Researcher: The target is an ADP-ribosyltransferase from Pseudomonas aeruginosa, possibly just one domain, and the binder is a nanobody, numbered sequentially along its chain.

Target: AFEKSGQAEQVVKTFRGTRGGDAFNAVEEGKVGHDDGYLSTSLNPGVARSFGQGTISTVFGRSGIDVSGISNYKKEKEILYNKETDMRVLLSASDEQGVTRRVLEEAA

Starting nanobody: EVKLVESGGGLVQPGGSLRLSCAASGSISIFAIVGWYRQTPGKQRDLVADIIGEDLLNYGDSVKGRFTISRDNTKNTVYLQMNSLKPEDTAVYYCYGVRLSYGAYWGQGTQVTVSS

Here is the predicted structure of the unmutated complex.
Amino acid sequence: AFEKSGQAEQVVKTFRGTRGGDAFNAVEEGKVGHDDGYLSTSLNPGVARSFGQGTISTVFGRSGIDVSGISNYKKEKEILYNKETDMRVLLSASDEQGVTRRVLEEAA
Amino acid sequence: EVKLVESGGGLVQPGGSLRLSCAASGSISIFAIVGWYRQTPGKQRDLVADIIGEDLLNYGDSVKGRFTISRDNTKNTVYLQMNSLKPEDTAVYYCYGVRLSYGAYWGQGTQVTVSS
């Protein structure tokens, strides 16, 4: 057994808001894509909502790094995903106001 | 394959109340998100409410304060209590669930009509 048998990793639920679109706009539901840069998320759903009016995402993943200890700008409880971390789009739905709700899961 | 089946839709007067149910054919606990969207013909789906994880509730702006989402894991059912209904709430209501690694599952929809 490799990685999973000796290393318990729990899926961490985080949230992200962006104005307008994001790198996953071009990724069809069910498919895998990534942001070329770092993907900044928050454990706090309310804070993520206050940042975003274009796309609001719920992110389920295992490889994010808690960077709240080095962030002196705000108390967002930021979880940072490395550049080009692959994410599967589990749901992408836009409403009449153009706000997109997205659910992402880190791909293995 | 797990199926989601809505019930409880119907015709109701403005100001009235209605409770929708969404029964899962298996355990509702397999879903990381469960909830409701609604759709009026010719328009995009609108989020009504969902439950993210075990207890994080999320409501669309137009229903906040009037609708309450809940779930009963022992009955594998998600509920939407709709109070103070308005004609604008007329739509087909769809139950949905998101299962990690599998994606989104949708019910068949139940019609809610609020008519004076």

How does this design sit?

Modeller: Mostly against the target's strands. All structures and binding effects here are computed, and none is measured. In CDR1, Ala32 and Ile33 rest on target Phe60. In CDR2, Asp50 forms a salt bridge with target Arg101, while Ile52 and Leu56 cover target Phe15. In CDR3, Val98 lies against target Leu90 and Leu91, and Leu100 and Ser101 meet target Glu105. The framework reaches target Ala93, Asp95 and Glu96. This design is the baseline until a variant outranks it.

Researcher: What does Gly103Pro do in CDR3, where the glycine grazes target Leu90?

Modeller: It ranks far worse, with no dependable pose. Proline restricts the backbone and may forbid a bend that glycine allows.

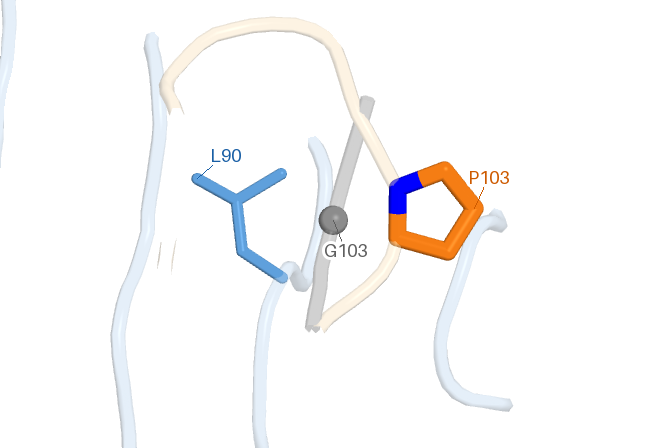
Gly103Pro beside target Leu90, with the old residue gray, the new one orange and target residues blue. In every panel, a dashed line is a polar contact in that particular model; some don't hold up in repeat predictions, and the text doesn't count them.

Researcher: And Leu100Ile? That CDR3 leucine lies against target Phe60 and Glu105.

Modeller: Computed binding goes down sharply. Isoleucine keeps Phe60 but loses Glu105, while binder Ile33 picks up target Thr58. The two side chains are the same size, so branching nearer the backbone probably fits poorly.

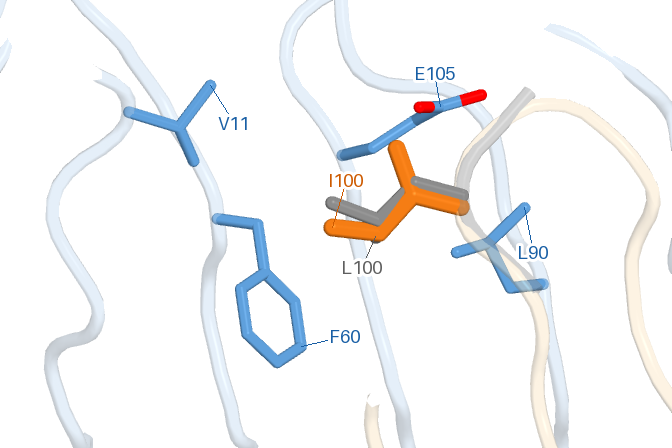
Leu100Ile with target Val11, Phe60, Leu90 and Glu105.

Researcher: Asp50Tyr replaces the CDR2 partner of target Arg101. What follows?

Modeller: It is predicted to destabilize the complex greatly, and no clear placement emerges. Tyrosine cannot form the salt bridge, and its bulk may add to the cost.

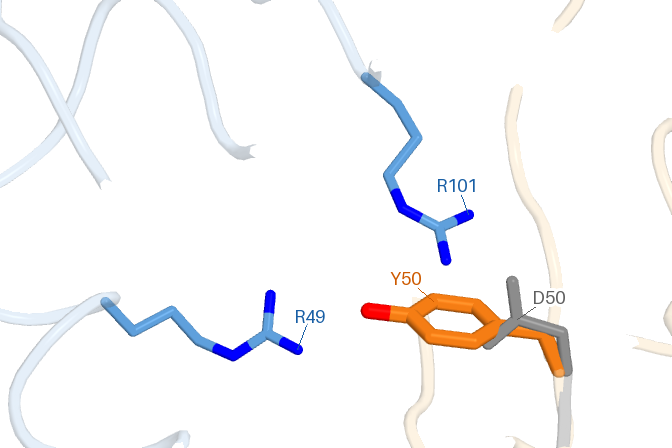
Asp50Tyr laid onto the baseline pose, with target Arg49 and Arg101.

Researcher: What about Gly53Pro/Val98Asn/Ala104Phe? Gly53 in CDR2 brushes target Lys13. In CDR3, Val98 presses on target Leu90 and Leu91, which Ala104 only skims.

Modeller: The trio ranks much worse and leaves the pose uncertain. A polar asparagine against the leucines could be costly, but so could a stiffened loop or an added ring.

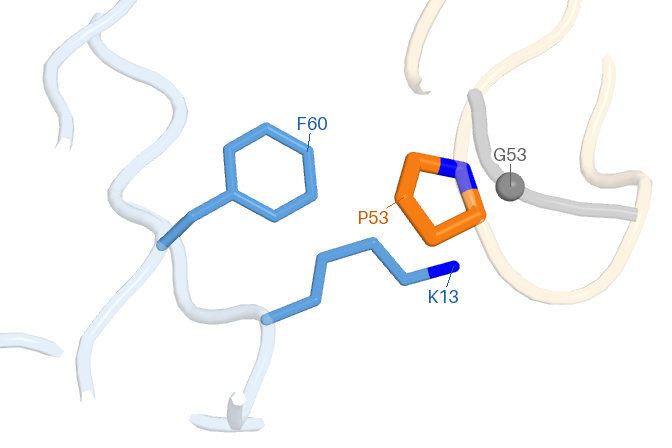
Gly53Pro laid onto the baseline pose, with target Lys13 and Phe60.

Researcher: How does Leu56Gln/Gly103Val fare? Leu56 contacts target Phe15 and Pro45, and Gly103 lightly touches target Leu90.

Modeller: Computed binding goes down steeply, without a reliable pose. Glutamine puts a polar group by a nonpolar patch and valine limits backbone freedom, so either might be responsible.

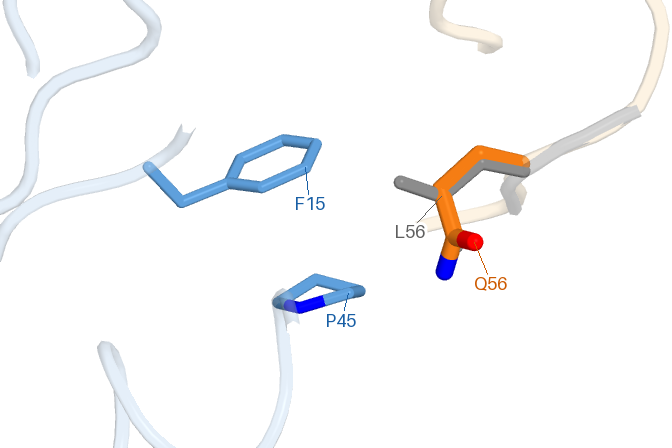
Leu56Gln laid onto the baseline pose, with target Phe15 and Pro45.

Researcher: And Leu56Lys alone, at that same contact with target Phe15 and Pro45?

Modeller: It ranks far worse, and its placement is unresolved. A positive charge may sit badly on this patch, with target Lys13 and Arg49 nearby.

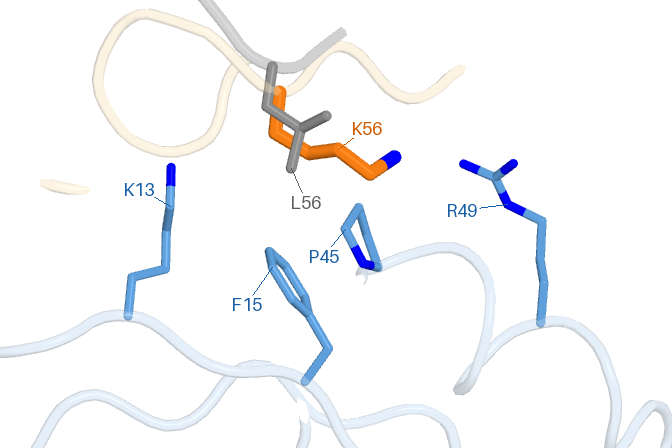
Leu56Lys with target Lys13, Phe15, Pro45 and Arg49.

Researcher: Take Leu56Met/Tyr96Arg/Arg99Asp. Besides Leu56 on its patch, CDR3's Tyr96 grazes target Leu91 and Arg101, and Arg99 grazes target Leu90. What happens?

Modeller: The set is predicted to destabilize the complex strongly, leaving no trustworthy pose. Methionine is a mild substitution, and the new arginine could repel target Arg101, but the effects cannot be separated.

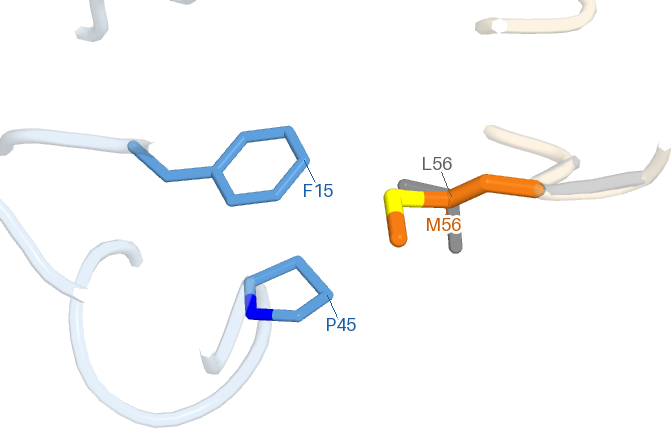
Leu56Met laid onto the baseline pose, with target Phe15 and Pro45.

Researcher: What does Gly53Ala do, where glycine just reaches target Lys13?

Modeller: Computed binding goes down a long way. Alanine settles against Lys13, but binder Ile52 loses its packing on target Lys13 and Phe15. The methyl group seems to disturb its neighbour while offering little in return.

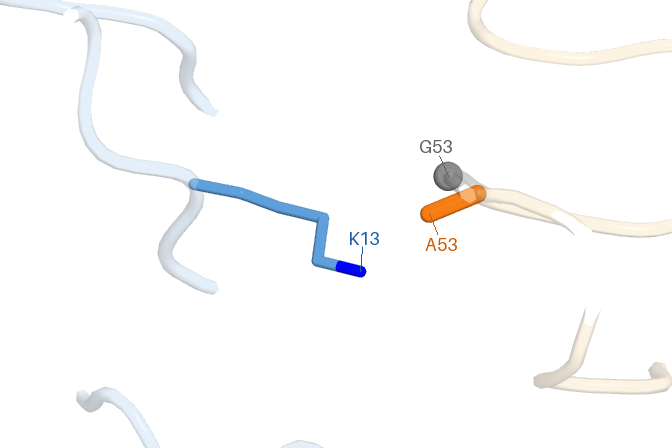
Gly53Ala beside target Lys13.

Researcher: And Gly53Leu/Asn58Lys in CDR2? The glycine skims target Lys13, and Asn58 has no lasting target contact.

Modeller: The pair ranks much worse, with no settled pose. Leucine offers Lys13 no complementary charge, though the binder's new lysine could matter as much.

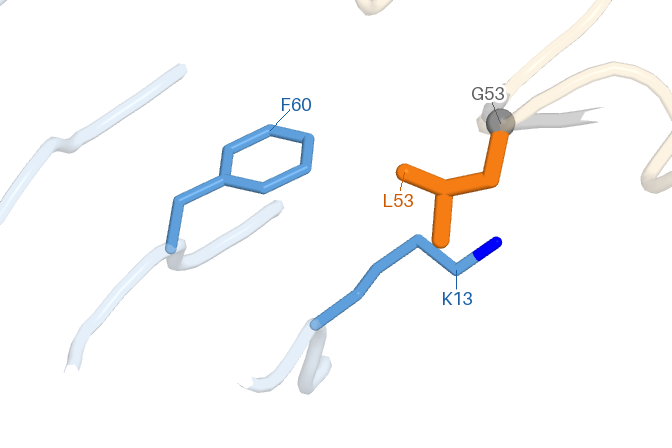
Gly53Leu laid onto the baseline pose, with target Lys13 and Phe60.

Researcher: What about Gly53Asp/Leu57Phe/Asn58Tyr, all in CDR2? Only the glycine has a contact, that faint one with target Lys13.

Modeller: This is predicted to stabilize the complex and becomes the baseline. Asp53 forms a salt bridge with target Lys13 and leans on Phe15. Tyr58 lies against target Ile56 and hydrogen-bonds to Asp95, while Phe57 has no consistent contact. The pose shifts: framework Lys43 and Gln44 lose contacts around target Glu96, and binder Arg45 pairs with target Glu29. The added charge pair and aromatic packing plausibly help, but no mutation is isolated.

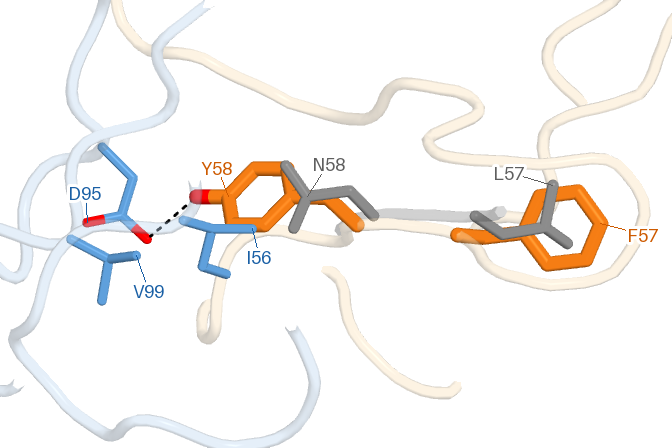
Asn58Tyr and Leu57Phe, with the old binder laid onto the new pose, beside target Ile56, Asp95 and Val99.

Researcher: What does Leu56Pro do, now that the leucine rests on target Pro45 and Arg49?

Modeller: Computed binding goes up, and the proline joins the baseline. It only grazes target Arg49, but binder Phe57 now packs on target Phe15, and Ile52 trades its backbone hydrogen bond to target Lys13 for packing. Binder Leu47 loses a backbone bond to target Ser94. Proline probably shapes the loop so that its aromatic neighbour takes over the patch.

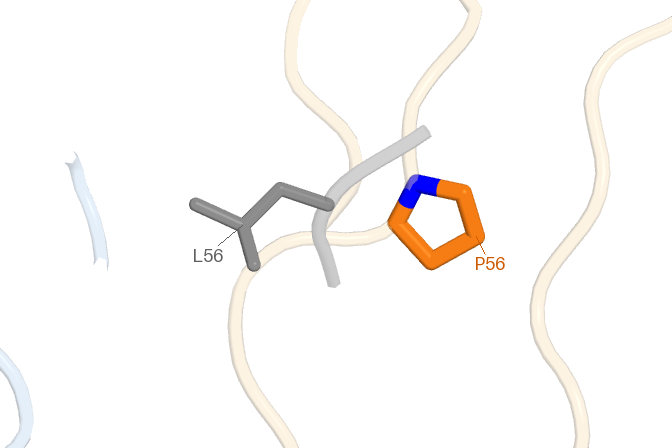
Leu56Pro, with the old binder laid onto the new pose and no target residue close enough to draw.

Researcher: And Tyr58Ser/Leu100Gly? Tyr58 covers target Ile56 and Val99 and hydrogen-bonds to Asp95, while Leu100 meets target Phe60 and Glu105.

Modeller: It ranks far worse and yields no convincing pose. Shrinking both side chains probably removes support from two separate patches.

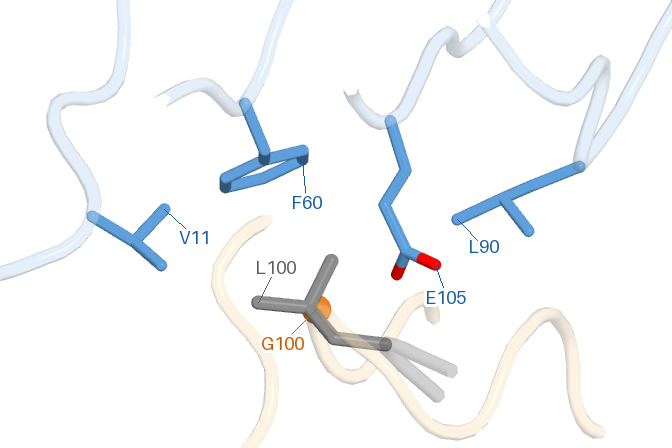
Leu100Gly with target Val11, Phe60, Leu90 and Glu105.

Researcher: How about Phe57Glu/Leu100Trp/Ser101Lys? Phe57 now contacts target Phe15, Pro45, Arg49, Ile56 and Arg101. Leu100 rests on target Phe60 and Glu105, and Ser101 hydrogen-bonds to that glutamate.

Modeller: Computed binding goes down heavily, and the placement is uncertain. Both new charges look complementary to nearby target residues, but may not repay the lost ring and serine side-chain bond. Tryptophan could also be too large.

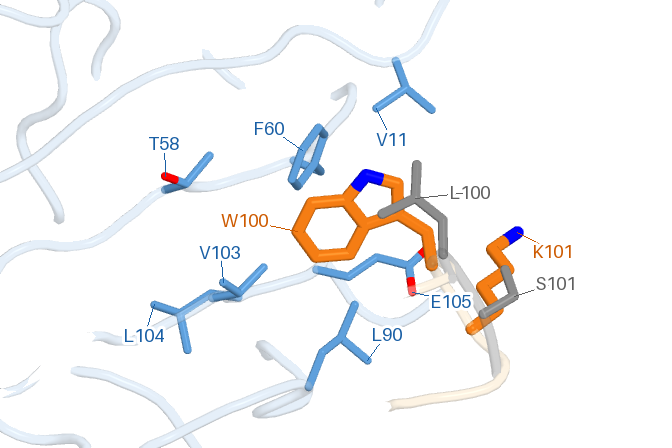
Leu100Trp and Ser101Lys laid onto the baseline pose, with target residues including Phe60, Leu90 and Glu105.

Researcher: And Phe57Glu/Leu100Ser/Ala104Leu? Phe57 and Leu100 have those same contacts, and Ala104 brushes target Leu90 and Leu91.

Modeller: The combination is predicted to destabilize the complex severely, again without a firm pose. Two packing side chains become polar, a likely cost that leaves Leu104's own effect unknown.

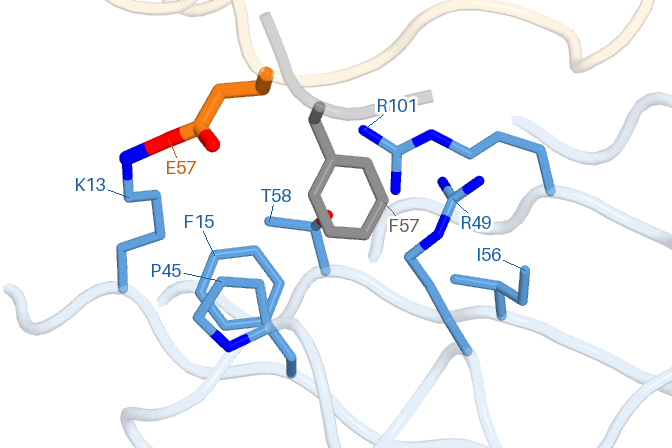
Phe57Glu with target residues including Phe15, Pro45, Arg49 and Ile56.

Researcher: Val34Ile changes a CDR1 residue with no regular target contact. What is the result?

Modeller: It ranks worse. Isoleucine stays away from the target too. Binder Tyr37 loses target Ala93, while Leu47 regains its bond to target Ser94 and other contacts appear. These changes don't clearly explain the drop.

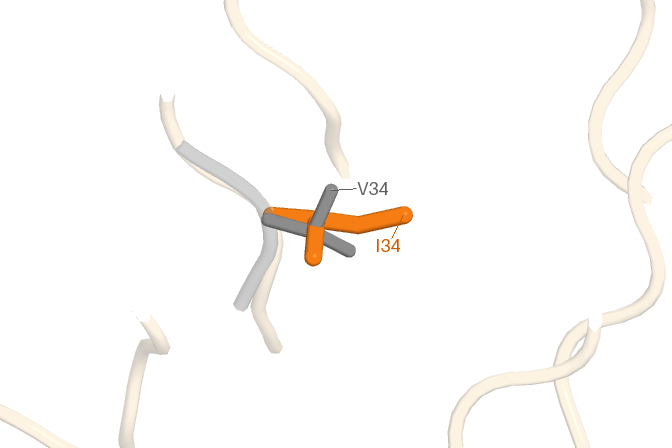
Val34Ile, with no target residue close enough to draw.

Researcher: What about Ile33His/Ser101Ala? Ile33 spans target Thr58, Phe60 and Val103, and Ser101 bonds to target Glu105 through backbone and side chain.

Modeller: Computed binding goes down markedly. Histidine retains only target Val103, and alanine only the backbone bond. Binder Asp50 also loses its salt bridge to target Arg101. Poorer nonpolar fit and the missing hydroxyl may both contribute.

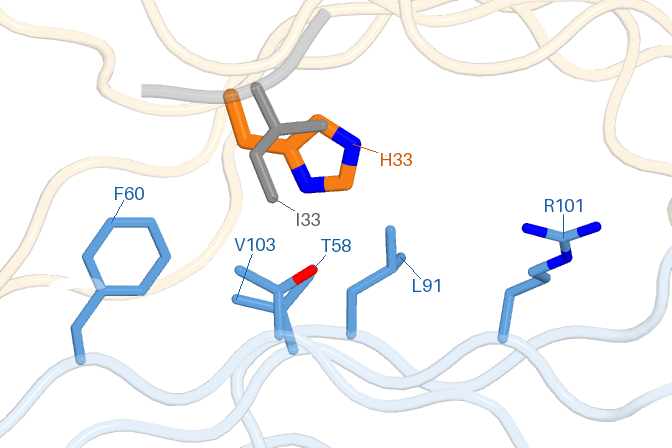
Ile33His with target residues including Thr58, Phe60 and Val103.

Researcher: And Asp53Glu/Leu100Ala, where Asp53 pairs with target Lys13 and Leu100 lies on target Phe60 and Glu105?

Modeller: This round ranks much worse. Glutamate preserves the salt bridge, whereas alanine loses Phe60 and hardly reaches Glu105. The shortened side chain is the likelier cause.

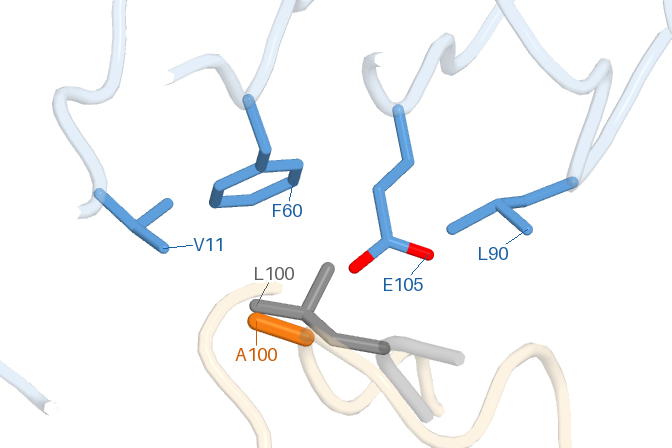
Leu100Ala with target Val11, Phe60, Leu90 and Glu105.

Researcher: How does Tyr96Ser/Ala104Leu fare in CDR3? Tyr96 now rests on target Leu91, and Ala104 skims target Leu90 and Leu91.

Modeller: The pair is predicted to stabilize the complex and is carried into the baseline. Serine makes no stable contact, and Leu104 takes over target Leu91. Framework Arg38 gains a salt bridge to target Glu96, and Leu47 bonds to target Ser94 again. Removing the tyrosine may make room for the leucine, though neither is seen alone.

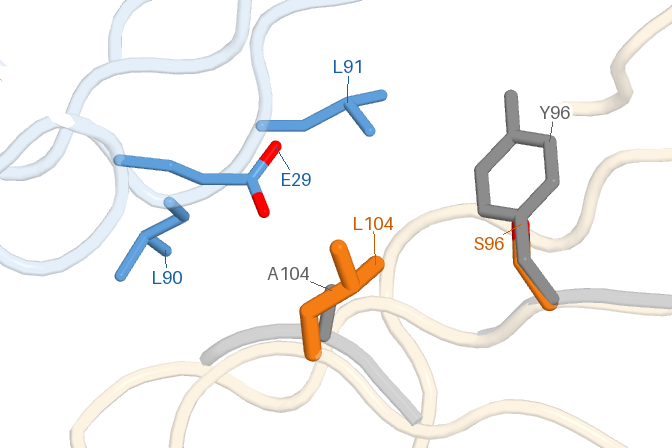
Ala104Leu and Tyr96Ser with target Glu29, Leu90 and Leu91.

Researcher: And Asp53Glu/Leu100Asn, again changing the partner of target Lys13 and the leucine on target Phe60 and Glu105?

Modeller: Computed binding is about unchanged, so the baseline stays. Glu53 keeps the salt bridge. Asn100 holds Phe60 but not Glu105, and binder Ile33 slips off Phe60. Asparagine branches at the same point as leucine, so shape may matter more here than hydrophobicity, although the baseline differs from the earlier rounds.

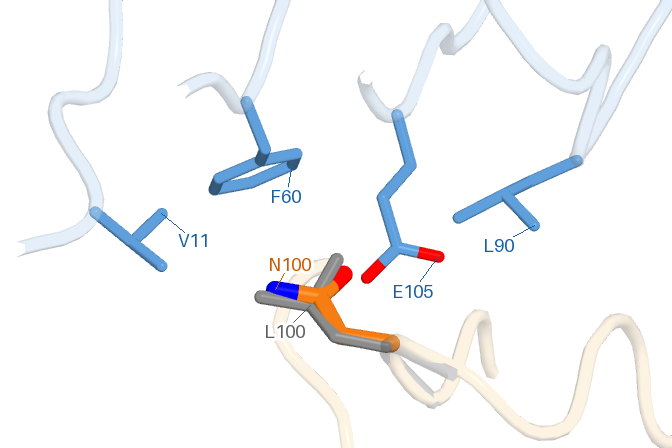
Leu100Asn with target Val11, Phe60, Leu90 and Glu105.

Researcher: Which design is best overall?

Modeller: The one carrying Gly53Asp/Leu56Pro/Leu57Phe/Asn58Tyr/Tyr96Ser/Ala104Leu. It ranks far better than the start, and its interface is predicted with confidence.

Its sequence: EVKLVESGGGLVQPGGSLRLSCAASGSISIFAIVGWYRQTPGKQRDLVADIIDEDPFYYGDSVKGRFTISRDNTKNTVYLQMNSLKPEDTAVYYCSGVRLSYGLYWGQGTQVTVSS

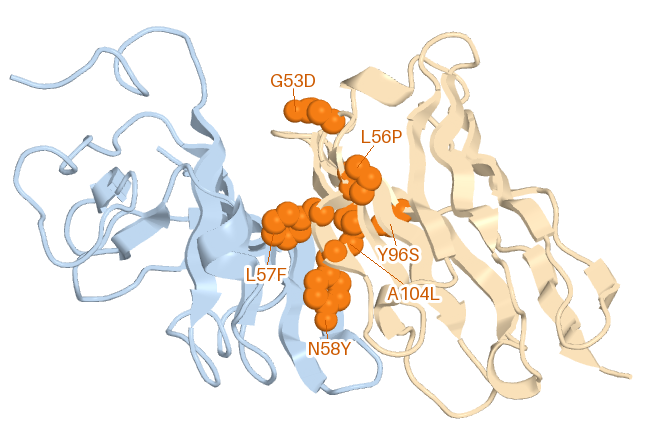
The whole final complex, with the target pale blue, the binder pale orange and side chains that differ from the start as orange spheres.

Researcher: What does this target want from a binder?

Modeller: The predictions favor nonpolar packing across its strands, supported by matched charges. In CDR2, that means acids at binder positions 50 and 53 for target Arg101 and Lys13, with Ile52 against target Phe15. Pro56 appears to position Phe57 over the patch around target Phe15, and Tyr58 covers target Ile56 and Val99 while bonding to Asp95.

Elsewhere, they favor binder Ile33 across target Thr58, Phe60 and Val103, and binder Val98 and Leu104 on target Leu91, accompanied by a small residue at binder position 96. Binder position 100 suits a leucine-like shape against target Phe60, next to Ser101 bonding to target Glu105. Framework Arg38 and Leu47 engage target Glu96 and Ser94.

In the binder, they disfavor tyrosine at 50, alanine at 53, lysine at 56, isoleucine at 34 or 100, and proline at 103. Stripping away the rings at 57 and 58 or putting a very small residue at 100 also looks unfavorable, though that evidence comes only from combined mutations.